# Mutating a minibinder against a Kineococcus cupin

The target is a cupin 2 conserved barrel domain protein from Kineococcus, possibly a single domain of it.

Target sequence: MGTGRARPAQEFAEPAGPWVPAPAPARGVWNRVLGGEGDDAALLQRYEPGGTSGTEVLRHEHWEEVYVLSGALTDLTSGVVATAGTYAFRPPGMPHGPYRSEGGWEALVTTCPAAATTRPAAAD

The site consists mainly of a loop rich in proline and alanine, together with nearby strands and loops. An 87-residue minibinder meets it with its second and third helices.

Starting binder: MKILTDKEKEELLDELFSKPKNLKDLKELREENAKALMKIAQAVQRAYIKGDKKAKKEYSKLHKNYLKLEKEFFKRYEVKEAELKAQ

Backbone model:
């Protein structure tokens, strides 16, 4: 089946690279690659105590899953607090955040490119 | 991608930040920059998984070089954002 993800298979491997800062205007937010390529990938995301994504509501062009490993992250729009063992699934374009963590937070984040939705009209 | 000198970083930033005309353009630039940095980080991890120590070392040097560029990018982003908000 060639209509999906081009992401290569990988066996268990620890992350070997450094933590990468999240883009401006985030502060105290870091990503560490687990695997994948481009928007078809997985990473660990960490907020330091006092970390923030900034003041903007976020939107991504990819599918996104988040599973919280530790700490607490507050959605500053909704007031929801994401703690360990909780899960979020976001379709492309979904508004969310901005976020802040007073005590720190870490999660597994996975992304998948938005699939092309141009299924040919059924040529039945 | 190649290791950039400090002069080359300044020239690149001057070019990149000359283009945005509005906040939407600036946000797109931010996303492109973030993808470029993440692409390097992904190359480091990929080399590690494959056991390619030479490639891992080379990509790690590139990554450190571009992390320094990212610090300057952040400063330029804040200035440009303020300028565009004021118009």
């Amino acid at each position: 089946m060639g209509t999906g993800r081009a992401r290569p298979a990988q066996e268990f491997a620890e992350p070997a690279g450094p933590w990468v800062p999240a883009p401006a205007p985030a502060r105290g937010v870091w990503n560490r690659v687990l695997g994948g390529e481009g928007d078809d990938a997985a990473l660990l995301q960490r907020y330091e105590p006092g970390g923030t994504s900034g003041t903007e509501v976020l939107r991504h062009e990819h599918w996104e899953e988040v599973y919280v490993l530790s700490g607490a992250l507050t959605d500053l729009t909704s007031g929801v607090v994401a703690t360990a063992g909780t899960y979020a699934f976001r379709p492309p374009g979904m508004p969310h955040g901005p976020y802040r963590s007073e005590g720190g937070w870490e999660a597994l984040v996975t992304t998948c490119p938005a699939a092309a939705t141009t299924r040919p009209a059924a040529a039945d | 991608m190649k290791i950039l000198t400090d002069k080359e970083k300044e020239e690149l930033l001057d070019e990149l930040f000359s283009k945005p005309k509005n906040l939407k353009d600036l946000k797109e630039l931010r996303e492109e920059n973030a993808k470029a940095l993440m692409k390097i980080a992904q190359a480091v991890q990929r080399a590690y998984i494959k056991g390619d120590k030479k490639a891992k070392k080379e990509y790690s040097k590139l990554h450190k070089n571009y992390l320094k560029l990212e610090k300057e990018f952040f400063k330029r982003y804040e200035v440009k954002e303020a300028e565009l908000k004021a118009q």

Each effect rests on a computed assessment of a predicted interface, so neither structures nor outcomes are measured. All mutations are in the binder. Each candidate is compared with the baseline, the best design so far, and its mutations carry forward only if it is favored.

## A34M/L37W/I49H

In helix 2, Ala34 rests on target Pro23, Leu37 on target Val20, and Ile49 on target Gln10 and Ala13. What happens with methionine, tryptophan and histidine here?

Prediction: The calculation strongly disfavors this candidate and finds no reliable binding mode. Larger side chains may crowd the loop, though no single mutation can be blamed.

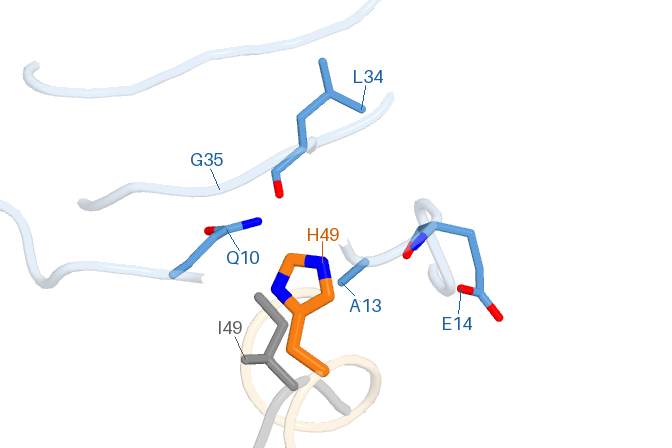
I49H overlaid on the baseline pose near target Gln10 and Ala13, with the old side chain gray, the new one orange and target residues blue. The close-ups each come from a single predicted structure, whose polar contacts are dashed; some don't hold up in repeat predictions, and the text doesn't count them.

## R30E/A34G/Y77F/E78D

Arg30 and Ala34 touch target Pro23. In helix 3, Tyr77 meets target Ala24 and Glu78 forms a salt bridge with target Arg27. How does changing all four fare?

Prediction: It is strongly disfavored, with no dependable pose. A charge reversal, a flexible glycine, a missing hydroxyl and a shorter acid are all possible causes.

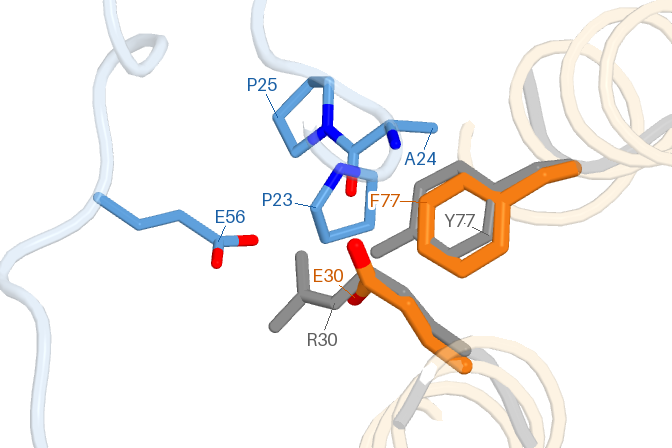
R30E and Y77F on the baseline pose, near target Pro23, Ala24 and Glu56.

## L67K

Leu67, in helix 3, lies against target Pro21. What does lysine do here?

Prediction: The calculation strongly disfavors it, and the complex becomes uncertain. A proline ring probably suits a nonpolar partner better than a charged one.

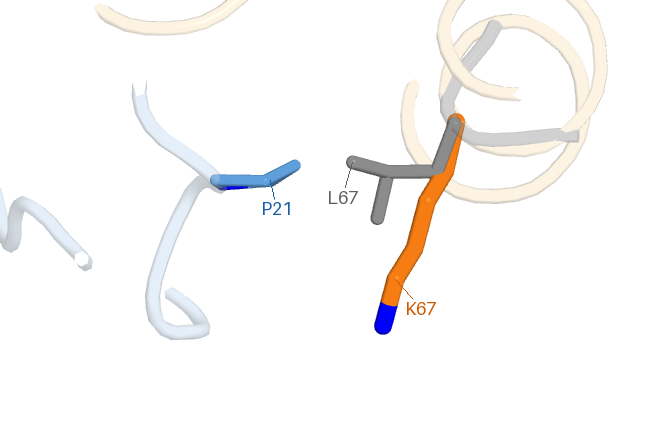
L67K on the baseline pose, beside target Pro21.

## Y77F

Tyr77 contacts target Ala24. What follows from removing only its hydroxyl?

Prediction: The candidate is strongly disfavored and has no convincing pose. The hydroxyl seems to matter, but no hydrogen bond to the target explains why. This mutation alone could account for the earlier four-mutation result.

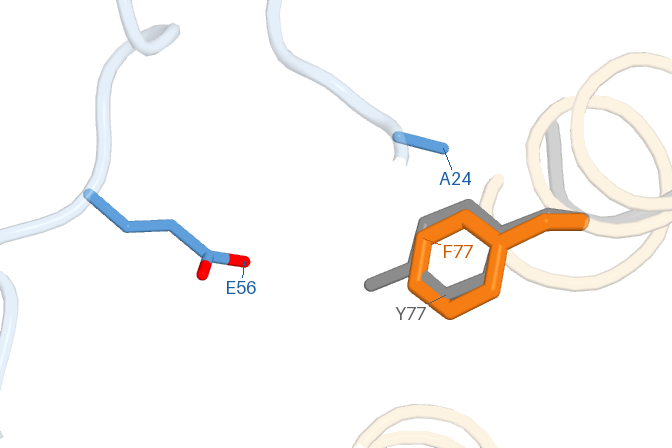
Y77F on the baseline pose, near target Ala24 and Glu56.

## K9F/R30A/A43K

Arg30 touches target Pro23, while Lys9 in helix 1 and Ala43 in helix 2 make no lasting contact. How does this trio compare?

Prediction: Favored by the calculation, it becomes the baseline. Ala30 meets target Ala24, while Phe9 and Lys43 remain without steady partners. Binder Met38 gains target Asn31, and binder Glu70 gains target Pro21. Target Glu56 now pairs with binder Lys27 and no longer sits near the like charge of binder Glu81. Better charge matching may explain the gain, but no mutation is isolated.

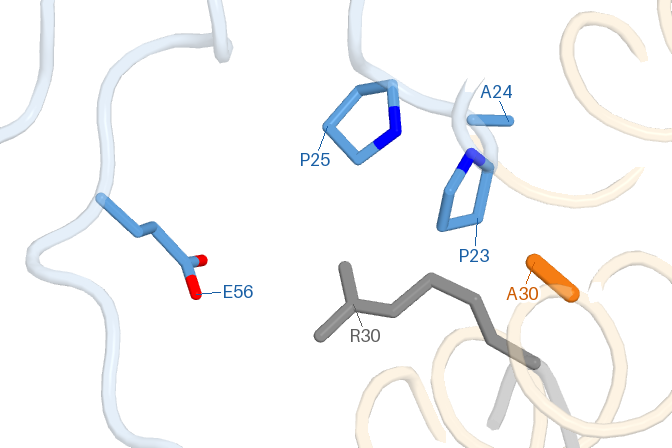
R30A near target Pro23, Ala24, Pro25 and Glu56.

## Q42N/Q45L/K56M

In helix 2, Gln42 touches target Val33 and Glu37 and hydrogen-bonds to the backbone of target Gly38. Gln45 bonds to the backbone of target Glu14, Ala16 and Gly17 and touches target Pro15 and Val33. Lys56, in helix 3, grazes target Ala16. What is the effect of replacing them?

Prediction: The calculation strongly disfavors the set, leaving no credible pose. Asparagine has less reach and leucine's side chain cannot hydrogen-bond, so lost backbone bonds are a plausible cause.

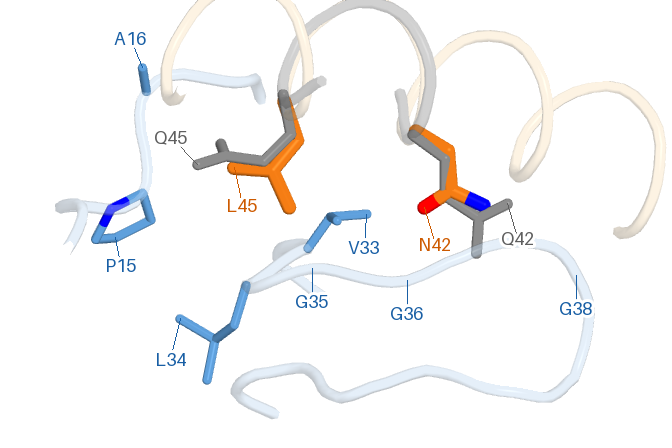
Q45L and Q42N on the baseline pose, near target Ala16, Val33 and Gly38.

## Q42R/Q45V/R46N

Gln42 and Gln45 bond to the target backbone, and neighboring Arg46 has no steady partner. How do arginine, valine and asparagine fare?

Prediction: This candidate is strongly disfavored and cannot be placed reliably. Valine lacks glutamine's amide and suits helices poorly, although the other mutations may contribute.

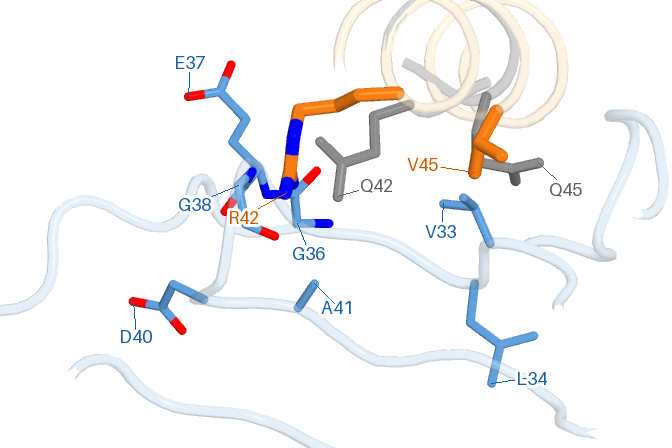
Q45V and Q42R on the baseline pose, near target Val33, Glu37 and Gly38.

## K39G

Lys39, in helix 2, makes no lasting target contact. What does glycine do here?

Prediction: The calculation favors it, and K39G joins the baseline. Gly39 has no steady contact either, so the interface offers no explanation, and glycine usually destabilizes helices.

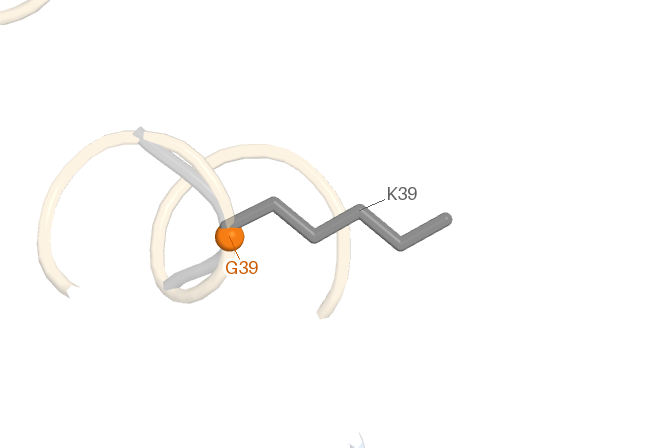
K39G, with no target residue near enough to draw.

## A30M/R46H/F74Y

In this baseline, Ala30 touches target Ala24, Arg46 forms a salt bridge with target Glu37, and Phe74 in helix 3 covers target Pro23 and Ala24. How does the combination compare?

Prediction: It is strongly disfavored, with no trustworthy pose. Added bulk against the loop or loss of the charge pair could be responsible.

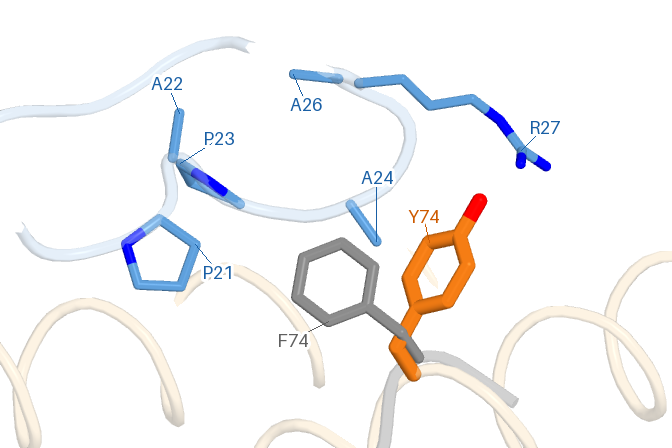
F74Y on the baseline pose, near target Pro23, Ala24 and Arg27.

## K27M/E70Q/E78D

Lys27 in helix 2 pairs with target Glu56, Glu70 in helix 3 touches target Pro21, and Glu78 pairs with target Arg27. What if two charges are removed and one acid shortened?

Prediction: The calculation disfavors the candidate. Met27 trades the salt bridge for packing on target Ala24 and Pro25, while Gln70 and Asp78 keep their partners. Binder Gln45 gains target Leu34 and binder His63 bonds to the backbone of target Trp19, but binder Ala30 and Tyr77 lose target Ala24, and binder Met38 loses target Val20. The losses apparently outweigh the gains.

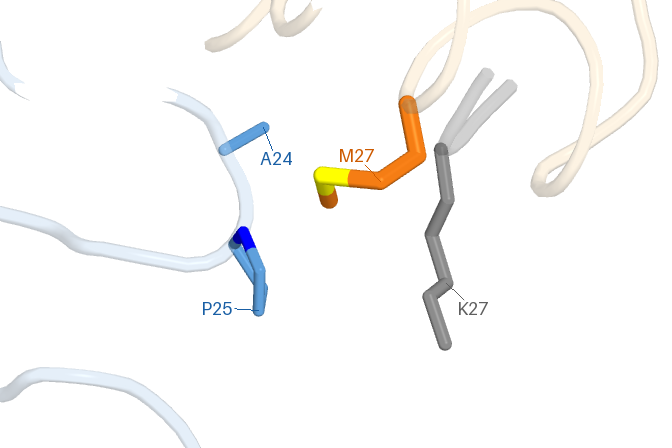
K27M near target Ala24 and Pro25, with the old binder overlaid on the new pose.

## F73L

Phe73, in helix 3, has no lasting target contact. How does the smaller leucine fare?

Prediction: It is strongly disfavored in this baseline, and no reliable pose emerges. Contacts do not explain this; an indirect effect on helix packing is possible.

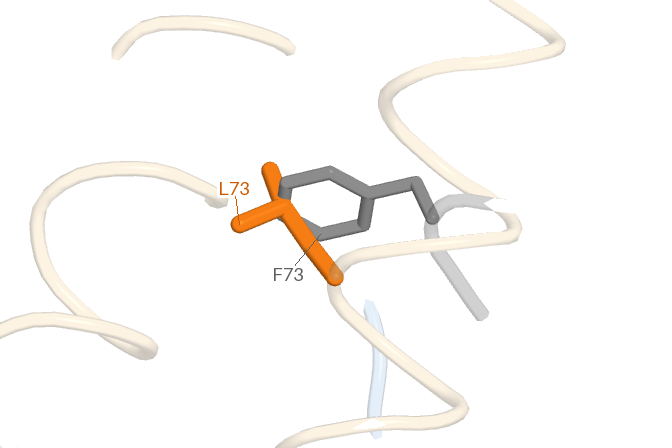
F73L on the baseline pose, with no target residue near enough to draw.

## I49M

Ile49 sits against target Gln10 and Ala13. What does unbranched methionine change?

Prediction: The calculation rates it about even, so the baseline stays. Met49 keeps both contacts, suggesting that either nonpolar side chain serves. The salt bridge from binder Lys27 to target Glu56 disappears at no evident cost.

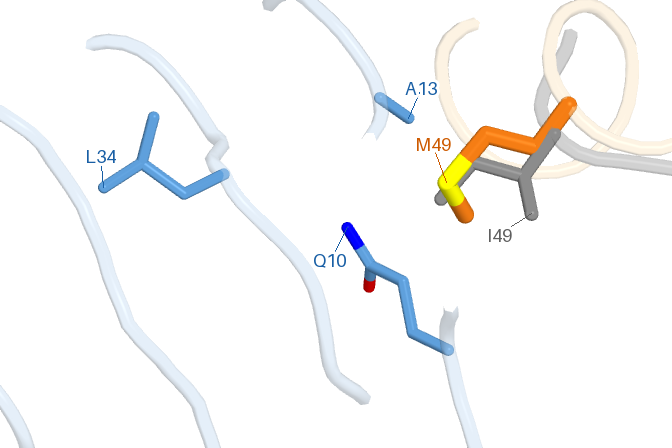
I49M near target Gln10, Ala13 and Leu34.

## E31S/F74M/E78R

Glu31 in helix 2 brushes target Pro23, Phe74 covers target Pro23 and Ala24, and Glu78 pairs with target Arg27. What do serine, methionine and arginine bring?

Prediction: The set is strongly disfavored and has no dependable binding mode. Arg78 would face a like charge and Met74 lacks a flat ring, either of which might hurt.

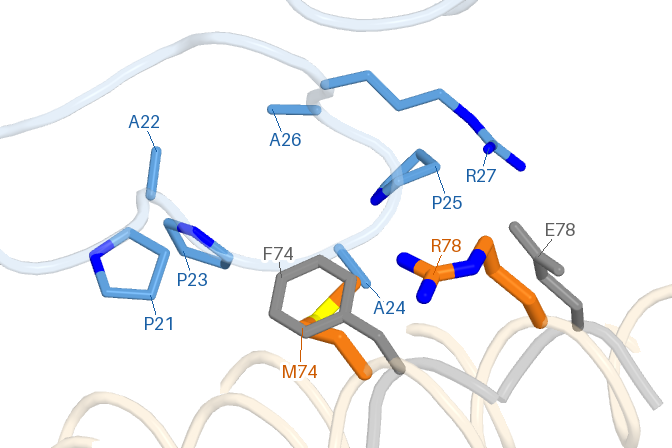
F74M and E78R on the baseline pose, near target Pro23, Ala24 and Arg27.

## R46H

Arg46 forms a salt bridge with target Glu37. How does histidine fare alone?

Prediction: The calculation disfavors it. His46, shorter and mostly neutral, touches target Pro8 instead. Binder Gln45 gains target Leu34, but binder Tyr48 loses its hydrogen bond and packing with target Glu14. That loss may matter as much as the salt bridge.

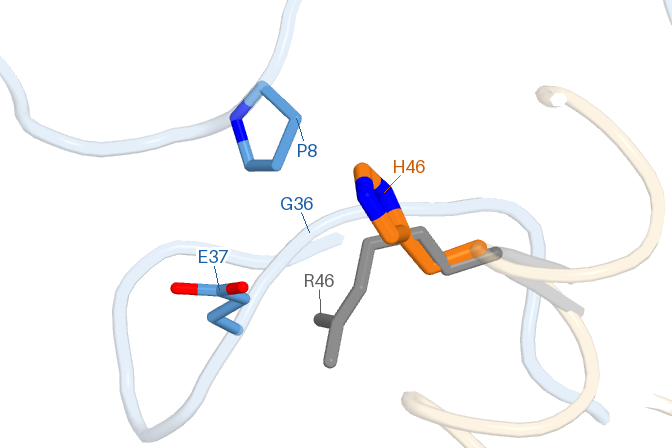
R46H near target Pro8, Gly36 and Glu37.

## Q45W/F74W/Y77F

Gln45 bonds to the backbone of target Glu14 and Ala16, Phe74 covers target Pro23 and Ala24, and Tyr77 meets target Ala24 and Pro25. What happens with these aromatic replacements?

Prediction: They are strongly disfavored, leaving the pose uncertain. Tryptophan may be too bulky at either position, and Y77F is already disfavored alone in the starting design.

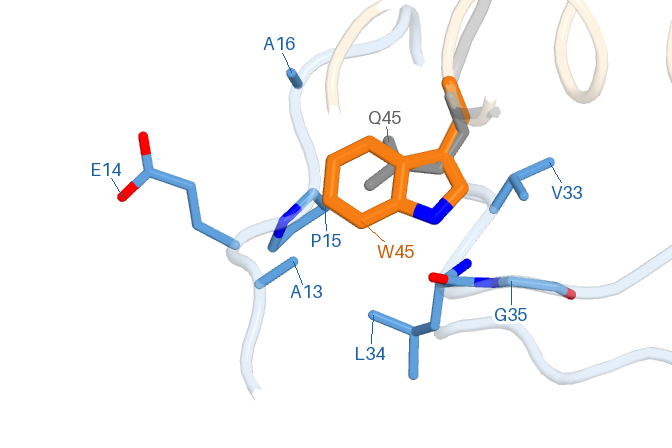
Q45W on the baseline pose, near target Glu14, Ala16 and Val33.

## E31D/R46E/Y77F/E78D

Glu31 grazes target Pro23, and Tyr77 touches target Ala24 and Pro25. Arg46 and Glu78 pair with target Glu37 and Arg27, respectively. How does this set compare?

Prediction: The calculation strongly disfavors it and yields no convincing pose. Glu46 could repel target Glu37, and Y77F is again a suspect.

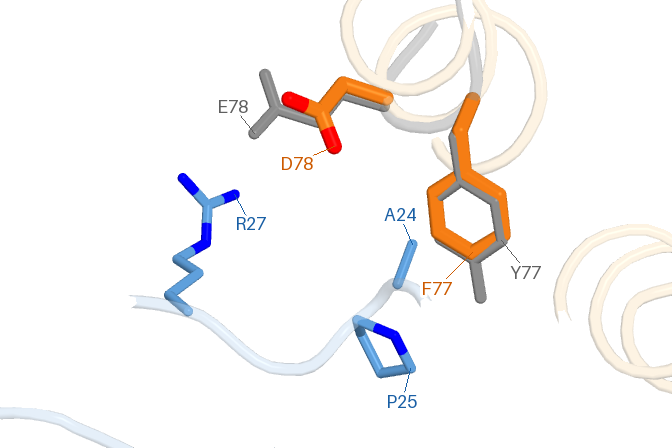
Y77F and E78D on the baseline pose, near target Ala24, Pro25 and Arg27.

## S18K/N22T/H63I/F73L

His63, in helix 3, rests on target Pro18. Phe73 and the loop residues Ser18 and Asn22 have no steady target partners. What comes of changing all four?

Prediction: This candidate is favored and becomes the baseline. Ile63 keeps target Pro18, and the other three still make no lasting contact. Binder Gln42 gains target Gly36 and binder Gln45 gains target Leu34, while binder Ala30 loses target Ala24 and binder Arg46 loses its salt bridge. Isoleucine may suit the proline ring better, but its effect is not isolated. F73L, strongly disfavored alone, evidently depends on context.

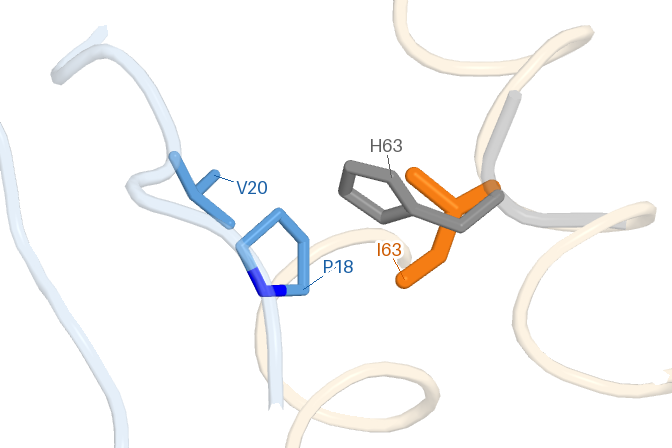
H63I near target Pro18 and Val20.

## K27V/Q45F/F74M

Lys27 touches target Pro25 and pairs with target Glu56. Gln45 bonds to the target backbone, and Phe74 now meets target Ala24 and Arg27. How do three nonpolar replacements fare?

Prediction: The calculation strongly disfavors them, with no credible pose. Losing the amide of Gln45 or the ring of Phe74 is a plausible cause, as is losing the charge of Lys27.

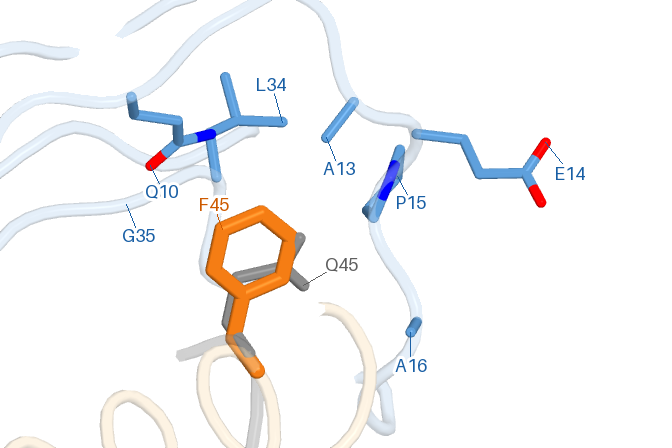
Q45F on the baseline pose, near target Glu14, Ala16 and Leu34.

## L37M/Q42R/I49V

Leu37 touches target Val20, Gln42 bonds to the backbone of target Gly38, and Ile49 meets target Gln10 and Ala13. What do methionine, arginine and valine do?

Prediction: The candidate is strongly disfavored and cannot be placed with confidence. Arginine may not fit the space glutamine occupies, though the two nonpolar swaps could also loosen packing.

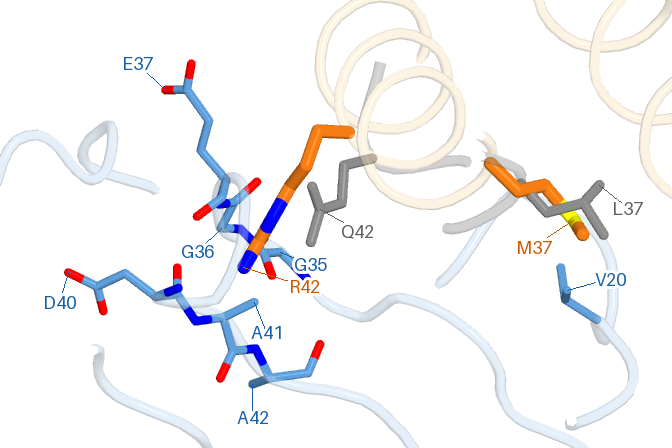
Q42R and L37M on the baseline pose, near target Val20, Gly36 and Glu37.

## What this target wants from a binder

The best design carries K9F/S18K/N22T/R30A/K39G/A43K/H63I/F73L. The calculation strongly favors it over the start and predicts its interface with confidence.

Final binder: MKILTDKEFEELLDELFKKPKTLKDLKELAEENAKALMGIAQKVQRAYIKGDKKAKKEYSKLIKNYLKLEKELFKRYEVKEAELKAQ

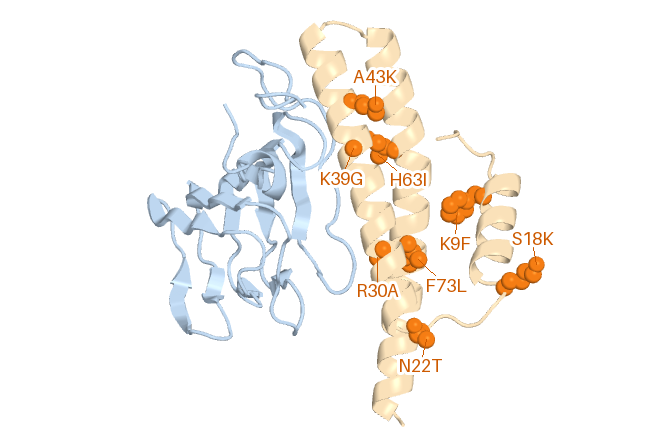
The final complex, with the target pale blue, the binder pale orange and side chains that differ from the start as orange spheres.

The predictions favor nonpolar side chains along the target's proline-rich loop: binder Ile63 on Pro18, Leu37 and Met38 on Val20, Leu67 on Pro21, and Ala34 on Pro23. Binder Phe74 and Tyr77 add aromatic rings against target Ala24, and position 49 accepts isoleucine or methionine.

They also favor keeping binder Gln42 and Gln45, whose amides bond to the target backbone, and binder Tyr48, which bonds to target Glu14. Every candidate replacing either glutamine or Phe74 is strongly disfavored, though always with other mutations present. Opposite charges complete the modelled interface, with binder Lys27 facing target Glu56 and binder Glu78 facing target Arg27.

The clearest mutations to avoid are L67K, Y77F and, less severely, R46H. Positions without target contacts also need care, since K39G is favored alone while F73L is tolerated only alongside other changes.